# Mutating an antibody Fv against restriction endonuclease subunit S

The target is restriction endonuclease subunit S from unclassified Methylococcaceae, possibly a single domain of it.

Target sequence: MDEDILNLPIPILPQAQQLQIQQKITESFELRKQSKQLLENAKRAVEIAIEQDESKAIQWLDAQLV

Starting Fv, with heavy (HC) and light (LC) chains each numbered sequentially: VH: QVQLVQSGAEVKKPGSSVKVSCKASGGTFSRDIFSWVRQAPGQGLEWMGWISPRTGSTNYAQKFQGRVIITADESSNTAYMELNSLKSEDTAVYYCAKNNFEYDDDGVYLTPIPLAIWGQGTMVTVSS VL: DIVLTQTPLSLPVSLGDQASISCRSSQSVVDSNGNTNFHWYLQKPGQSPKLLIYKVSNRLSGVPDRFSGSGSGTDFTLKISRVEAEDLGVYFCSQKDPFGALTFGAGTKLELK

This is the structural model for those sequences.
């Protein structure tokens, strides 16, 4: 499946020139998974901002980083 | 490597306030979440609240709502916890701790982990 | 107000024993993104707590592989396959609810018989 090529270091991505294709595939998988979760969190934050207020939405977003 | 260094021990009288500092070094202060946890002698851990320095948002445990104020100063990379109207049962070691991020089991997604890095603790003794 | 109930509260062992610590939550700790925000900490005497296992079963870097975490839903377990002297101390389970509130179990003291 899409998960069999992953080679990312912990907080800093090295500037690698080898394996360009592998790096692009790995970045694509990470971006898709992260994008889906970011989108769901953004949708939730908008719902909270509408139903309550912007301050509560920001607090909820920060709670996801805890 | 990230370190959290807290202010020194304090002896306080009932009814007074205490403000404990937690200075972060070696990390990215603004984007982290800083939590405060206390431990009374011989007792377990009790979460008090957290702050996001970047946004200023806070979350306080219900038990401490109205008595605790958690703040952050980005210019000094320091978080603070102020506890008001002290009582003898507030005698405890007060810890600051921050989140960290780790890859999940699949190695694809950076996941946040609360309370991953801890300060050394600050003893606050409240006695008459 | 998720309550974590640890058992046992005291666990006397001999060095080399297996140890098993249970933690039960009053409700599910799985968030809307499917993350199980459940963690284990060890506090050795005179020290600050240290993270051992995050998200149920993931050992933090540097934690020996004799530690393992498991569980799902509301029931979670920490196992130590062969207790060493450096493992003695108090183990706490913890969770974060969807709104960012944290709670801890009461702790399990792992001590020599």
């Amino acid at each position: 499946m899409d998960e069999d090529i992953l080679n990312l270091p912990i907080p800093i991505l090295p500037q690698a020139q080898q394996l360009q294709i592998q790096q692009k595939i790995t970045e694509s998988f990470e971006l898709r998974k992260q994008s889906k979760q970011l989108l769901e969190n953004a949708k939730r934050a908008v719902e909270i901002a509408i139903e309550q207020d912007e301050s509560k939405a920001i607090q909820w977003l920060d709670a996801q980083l805890v | 490597q990230v370190q959290l260094v807290q202010s020194g021990a304090e002896v306080k009288k009932p009814g007074s306030s205490v403000k404990v500092s937690c200075k972060a070094s070696g990390g990215t202060f603004s984007r982290d979440i800083f939590s405060w946890v206390r431990q009374a002698p011989g007792q377990g851990l009790e979460w008090m609240g957290w702050i996001s320095p970047r946004t200023g948002s806070t979350n306080y445990a219900q038990k401490f709502q109205g008595r605790v104020i958690i703040t952050a100063d980005e210019s000094s990379n320091t978080a603070y916890m102020e506890l008001n109207s002290l009582k003898s049962e507030d005698t405890a070691v007060y810890y600051c701790a921050k989140n960290n991020f780790e890859y999940d089991d699949d190695g694809v997604y950076l996941t946040p982990i609360p309370l991953a890095i801890w300060g050394q603790g600050t003893m606050v003794t409240v006695s008459s | 107000d998720i309550v974590l109930t640890q058992t046992p509260l005291s666990l006397p062992v001999s060095l080399g024993d297996q140890a098993s610590i249970s933690c039960r939550s009053s409700q599910s700790v799985v968030d809307s993104n499917g993350n199980t925000n459940f963690h284990w900490y060890l506090q050795k005497p005179g020290q600050s707590p240290k993270l051992l296992i995050y998200k149920v079963s993931n050992r933090l870097s540097g934690v020996p592989d004799r530690f393992s975490g498991s569980g799902s839903g509301t029931d979670f377990t920490l196992k130590i396959s062969r207790v060493e002297a450096e493992d003695l101390g108090v183990y706490f389970c913890s969770q974060k609810d969807p709104f960012g509130a944290l709670t801890f179990g009461a702790g399990t003291k792992l001590e020599l018989k």

All structures and binding effects described here are computed, and none has been measured.

## 1. HC R31K+G107S

Neither HC R31 in CDR-H1 nor G107 in CDR-H3 touches the target steadily. With both mutated, the modelled interface improves, and this design becomes the parent.

The new side chains also lack steady contacts. Elsewhere, LC K96 gains a hydrogen bond to the target's Q64 backbone and LC L102 meets target V66, while some CDR-H3 packing disappears. The benefit may be indirect and cannot be assigned to either mutation.

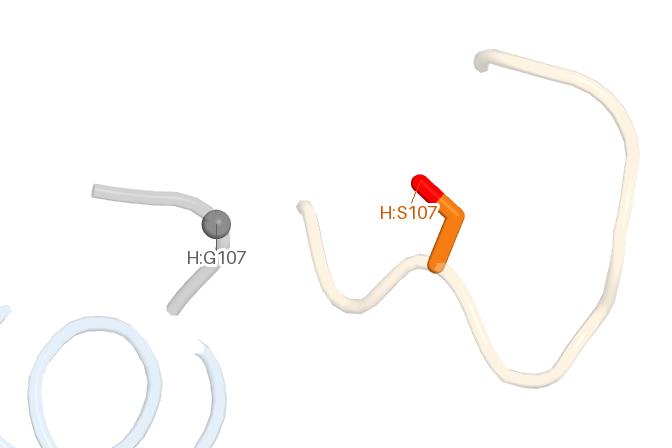
HC G107S, with the old binder overlaid on the new pose: old residue gray, new orange, and no target residue (blue in close-ups) near enough to draw. These views use one predicted model apiece and draw its polar contacts as dashes; the text counts only contacts that most of the models share.

## 2. HC L110V+P114A and LC P98Y+G100D

The backbones of HC L110 (CDR-H3) and LC P98 (CDR-L3) hydrogen-bond to target Q34 and Q64, respectively. HC P114 grazes target V66, and LC G100 grazes A63.

The calculation strongly disfavors the design and cannot place it reliably on the target. Replacing prolines and a glycine may reshape both loops, although no single cause is identifiable.

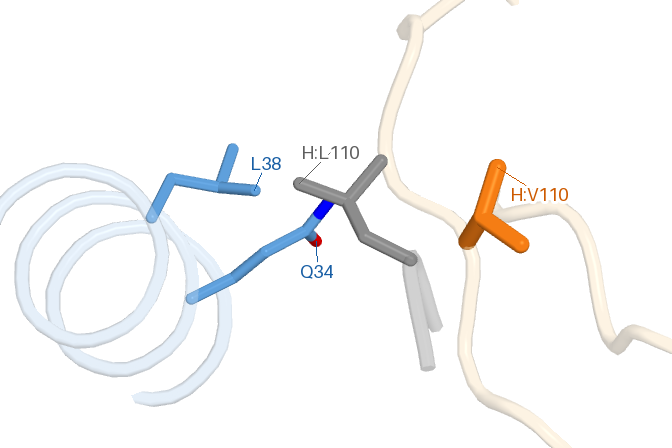
HC L110V beside target Q34 and L38.

## 3. HC S52E+R54Y

Both CDR-H2 residues engage target D62, S52 through a hydrogen bond and R54 through a salt bridge. The predicted effect is strongly negative, and no dependable binding mode emerges. Removing a positive charge while adding a negative one beside an aspartate plausibly turns attraction into repulsion.

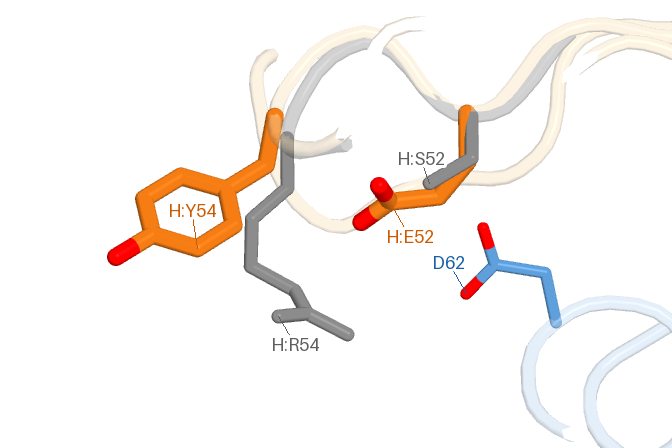
HC S52E+R54Y with target D62.

## 4. LC F99W

In the parent, LC F99 of CDR-L3 only brushes target A63. Tryptophan outperforms it in silico and is carried forward.

W99 lies against target I48, K56 and W60. Its larger ring probably reaches a nonpolar surface that phenylalanine covers poorly, and here the gain belongs to one mutation.

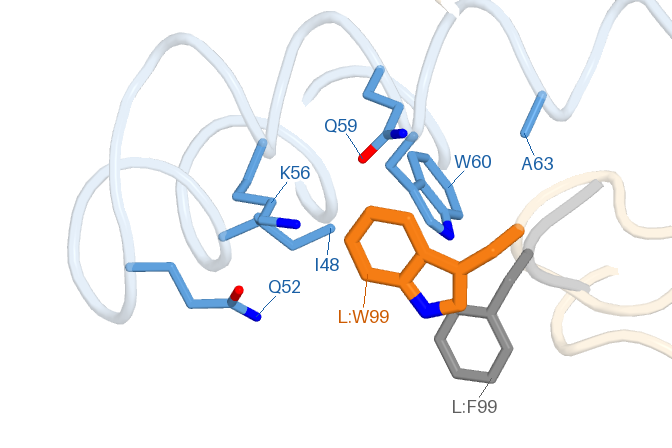
LC F99W among target I48, Q52, K56, Q59, W60 and A63.

## 5. HC N59S

HC N59, in CDR-H2, makes marginal contact with target Q59. Serine leaves the prediction essentially unchanged, so the parent stands.

S59 is equally peripheral, which may explain the tolerance. HC S57 loses its packing against target Q59, and LC K96 its hydrogen bonds to the target's Q64 and V66 backbone, at no evident cost.

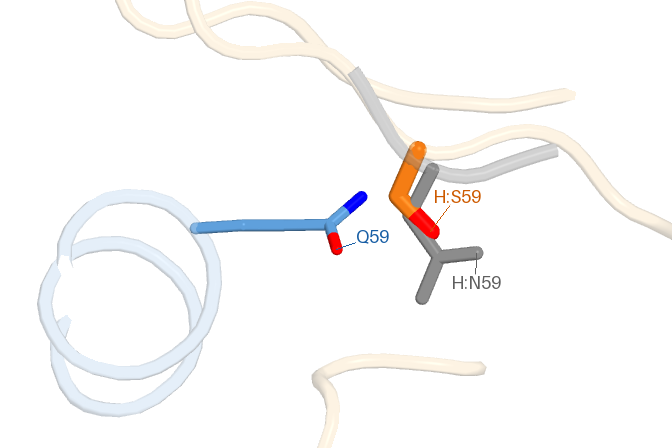
HC N59S next to target Q59.

## 6. HC I33V+S52Y+N99M+Y109L

HC I33 (CDR-H1) rests on target D62, L65 and V66, and HC S52 hydrogen-bonds to D62. In CDR-H3, N99 bonds to the target's L65 backbone and Y109 contacts target L38.

This design badly underperforms in silico, yielding no credible complex. Methionine cannot reproduce the asparagine's hydrogen bond and tyrosine may crowd D62, but these effects are not separated.

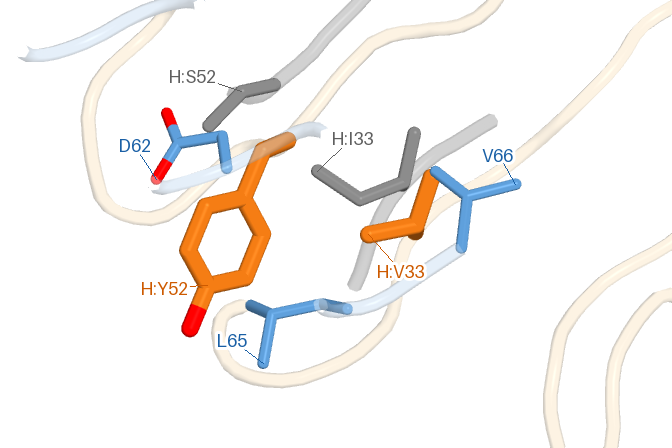
HC I33V+S52Y near target D62, L65 and V66.

## 7. HC L110R

The CDR-H3 leucine sits against target Q34. Arginine is neither favored nor disfavored by the calculation, and is not retained.

R110 hardly reaches Q34, while HC Y109 picks up target E30. The leucine's packing appears to contribute little, or to be offset by that gain.

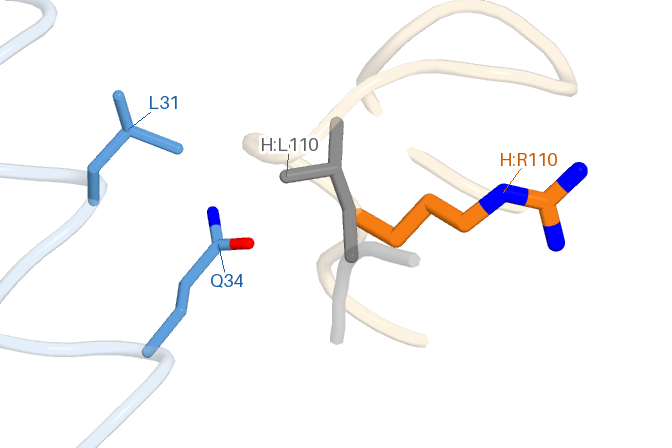
HC L110R with target L31 and Q34.

## 8. HC I33Y+S52H

HC I33 covers target D62, L65 and V66, and HC S52 donates a hydrogen bond to D62. The modelled interface deteriorates when both are enlarged.

Y33 keeps the packing and adds a hydrogen bond to D62, but H52 scarcely contacts that residue. HC R54 loses its salt bridge, and HC W50 and T55 lose target A63 and I58, respectively. The rings probably disturb a closely fitted site more than the new bond can repay.

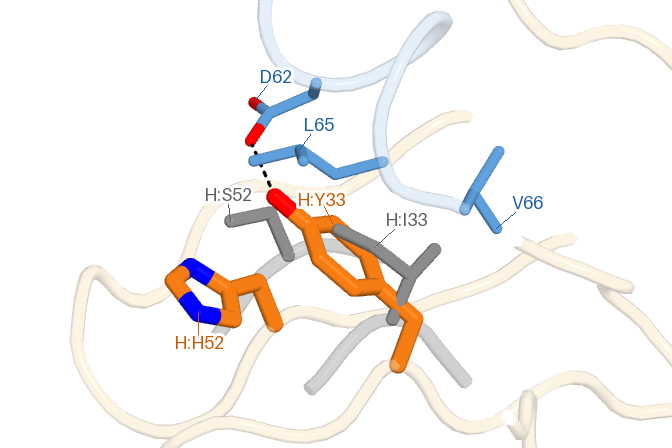
HC I33Y+S52H around target D62, L65 and V66.

## 9. HC T55D+Y109W and LC W99M+G100L

HC T55 (CDR-H2) touches target I58 and hydrogen-bonds to D62, while HC Y109 meets target L38. LC W99 covers target I48, K56 and W60, and LC G100 skims A63 and V66.

The design is heavily disfavored by the calculation, and its placement is uncertain. An acid beside D62 and the loss of the tryptophan ring are both plausible causes.

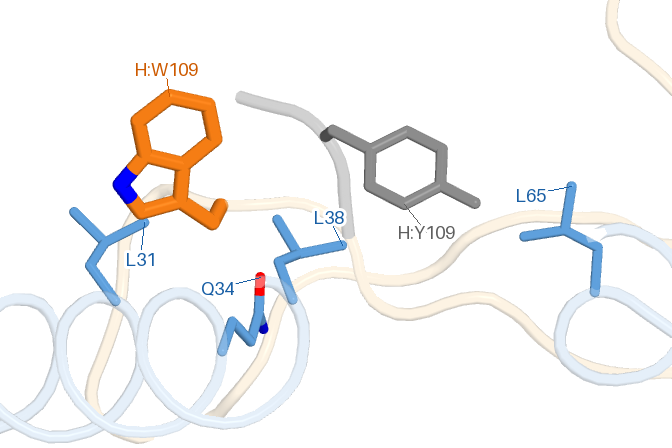
HC Y109W, overlaid on the earlier design's pose, with target L31, Q34, L38 and L65.

## 10. HC S52K

This mutation replaces the serine hydrogen-bonded to target D62 with a long, positively charged side chain. The modelled interface deteriorates sharply.

K52 does form a salt bridge with D62 and bonds to its backbone. However, the binder shifts: HC R54 loses its own salt bridge, HC I33 leaves target L65 and HC W50 leaves A63. New CDR-H3 contacts with target Q37 do not compensate. Position 52 seems to need a small side chain, even when a larger one has the complementary charge.

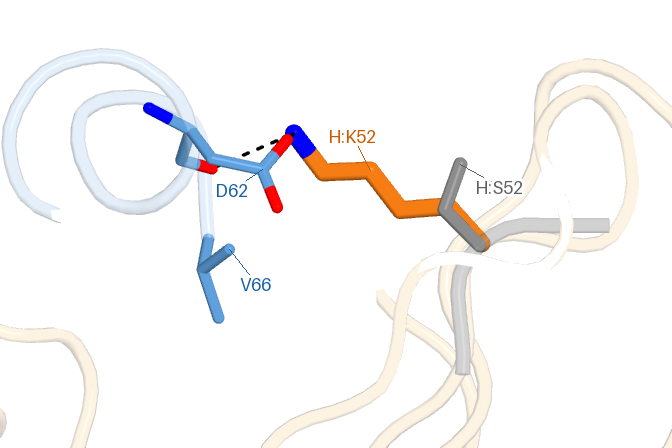
HC S52K with target D62 and V66, the old binder overlaid on the new pose.

## 11. HC F101L and LC N35T

HC F101 (CDR-H3) leans on target L65, and LC N35 (CDR-L1) lightly touches target Q37. The predicted effect is neutral, and the parent is kept.

L101 has no steady contact, and T35 remains marginal. The phenylalanine may be dispensable because other binder residues also cover L65.

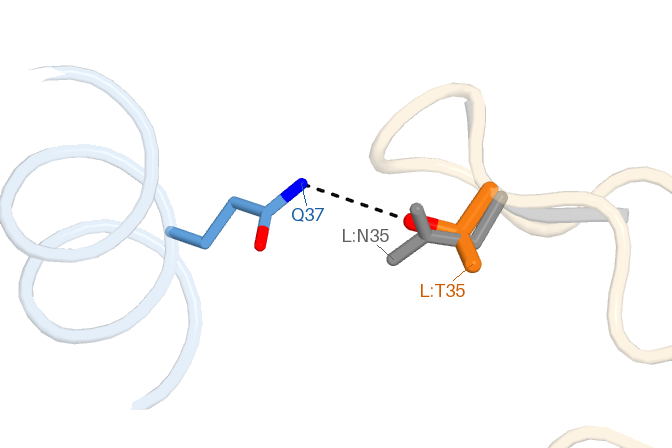
LC N35T beside target Q37.

## 12. HC T55L+F101Y

HC T55 combines packing on target I58 with a hydrogen bond to D62, while HC F101 contacts target L65. The pair falls far short of the parent in silico.

Y101 keeps its packing and gains a hydrogen bond to the L65 backbone. L55 touches I58 and D62 but cannot hydrogen-bond through its side chain. Trading a hydroxyl for hydrocarbon beside a carboxylate is the likelier cause, though neither mutation is tested alone.

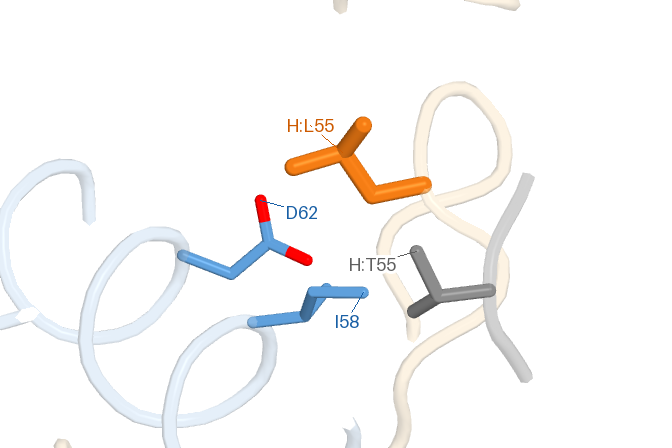
HC T55L against target I58 and D62.

## 13. HC L110N

Here a small polar residue replaces the leucine lying against target Q34. The modelled interface is about as good as before, and the parent remains.

Like arginine, asparagine makes only slight contact with Q34, again suggesting that this side chain matters little.

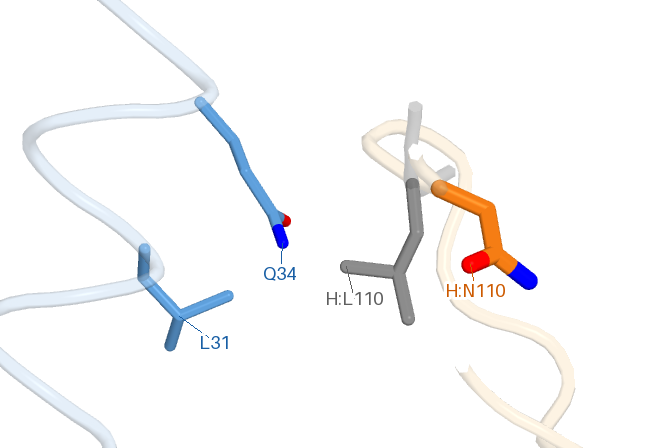
HC L110N near target L31 and Q34.

## 14. HC S35F+N99F+Y109E+P112L

HC S35 (CDR-H1) just reaches target V66. In CDR-H3, N99 hydrogen-bonds to the target's L65 backbone, Y109 contacts target L38, and P112 rests on L65.

The predicted effect is severely negative, with no trustworthy docking arrangement. The phenylalanines may crowd the target's C-terminal end, and E109 may be repelled by target E27 and E30, but blame cannot be apportioned.

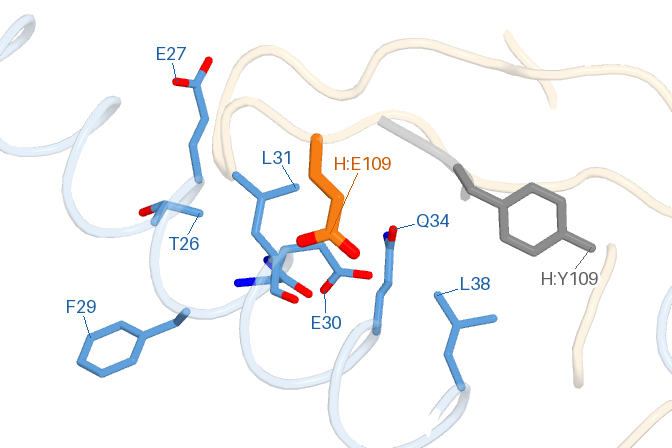
HC Y109E, overlaid on the earlier design's pose, with target T26, E27, F29, E30, L31, Q34 and L38.

## 15. HC F29S+D104K+P112L and LC S32R

HC F29 (CDR-H1), HC D104 (CDR-H3) and LC S32 (CDR-L1) have no steady target contacts, whereas HC P112 lies on target L65. The calculation favors this design, which becomes the parent.

LC R32 forms a salt bridge with target E40 and stacks against R44 and W60, despite sharing the charge of R44. HC L112 still touches L65, and HC S29 and K104 stay out of contact. HC K31 now reaches target L65, and HC Y109 reaches E27 and E30. The arginine offers the clearest explanation, but its contribution is not isolated.

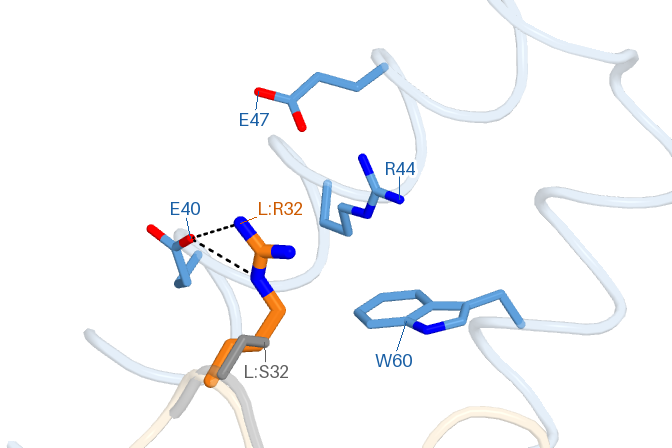
LC S32R among target E40, R44, E47 and W60.

## 16. HC R54Y+T111V and LC R32S+W99F

HC R54 and LC R32 form salt bridges with target D62 and E40, respectively. LC W99 spans target I48, K56, Q59 and W60, while HC T111 (CDR-H3) has no steady contact.

The modelled interface deteriorates greatly, and the parent is retained. HC Y54, HC V111 and LC S32 make no lasting contact, and LC F99 keeps only W60. The lost salt bridges and reduced aromatic coverage probably act together.

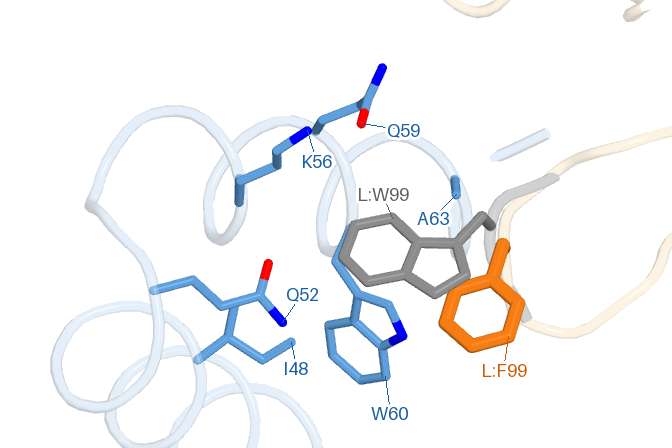
LC W99F with target I48, Q52, K56, Q59, W60 and A63.

## What the target asks of a binder

Design 15 is the best overall, carrying HC F29S+R31K+D104K+G107S+P112L and LC S32R+F99W. It far outperforms the starting Fv in silico, although its predicted interface is only moderately confident.

Final sequence: VH: QVQLVQSGAEVKKPGSSVKVSCKASGGTSSKDIFSWVRQAPGQGLEWMGWISPRTGSTNYAQKFQGRVIITADESSNTAYMELNSLKSEDTAVYYCAKNNFEYKDDSVYLTLIPLAIWGQGTMVTVSS VL: DIVLTQTPLSLPVSLGDQASISCRSSQSVVDRNGNTNFHWYLQKPGQSPKLLIYKVSNRLSGVPDRFSGSGSGTDFTLKISRVEAEDLGVYFCSQKDPWGALTFGAGTKLELK

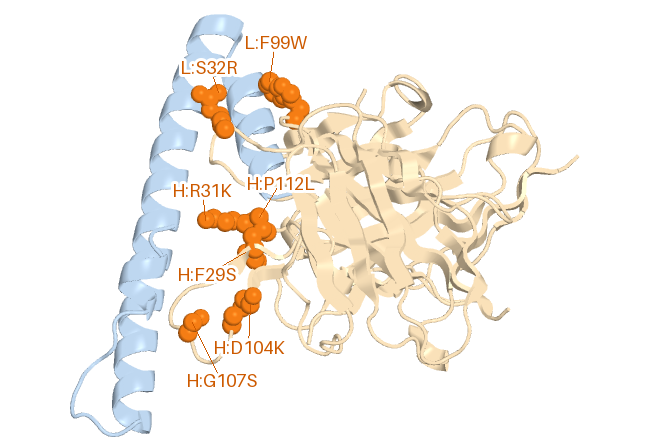
The final complex, with the target pale blue, the binder pale orange and side chains that differ from the start as orange spheres.

The predictions favor surrounding target D62 with small hydroxyl side chains at HC 52, 55 and 57 and an arginine at HC 54. Nearby, HC I33 and W50 supply nonpolar packing, while HC N99 and LC K96 donate hydrogen bonds to the target's C-terminal backbone. A broad aromatic ring, tryptophan at LC 99, is favored over target I48, K56 and W60. Arginine at LC 32 appears to suit target E40, though it is only tested in combination. HC 59 and 110 tolerate some variation without predicted gain.

The calculations argue against enlarging HC 52, even to add a salt bridge. Less directly, they disfavor acids near target D62, removing the hydroxyl at HC 55 or the charge at HC 54, hydrophobic replacements at HC 99, and shrinking LC 99. New contacts seem to help only when the arrangement around D62 survives.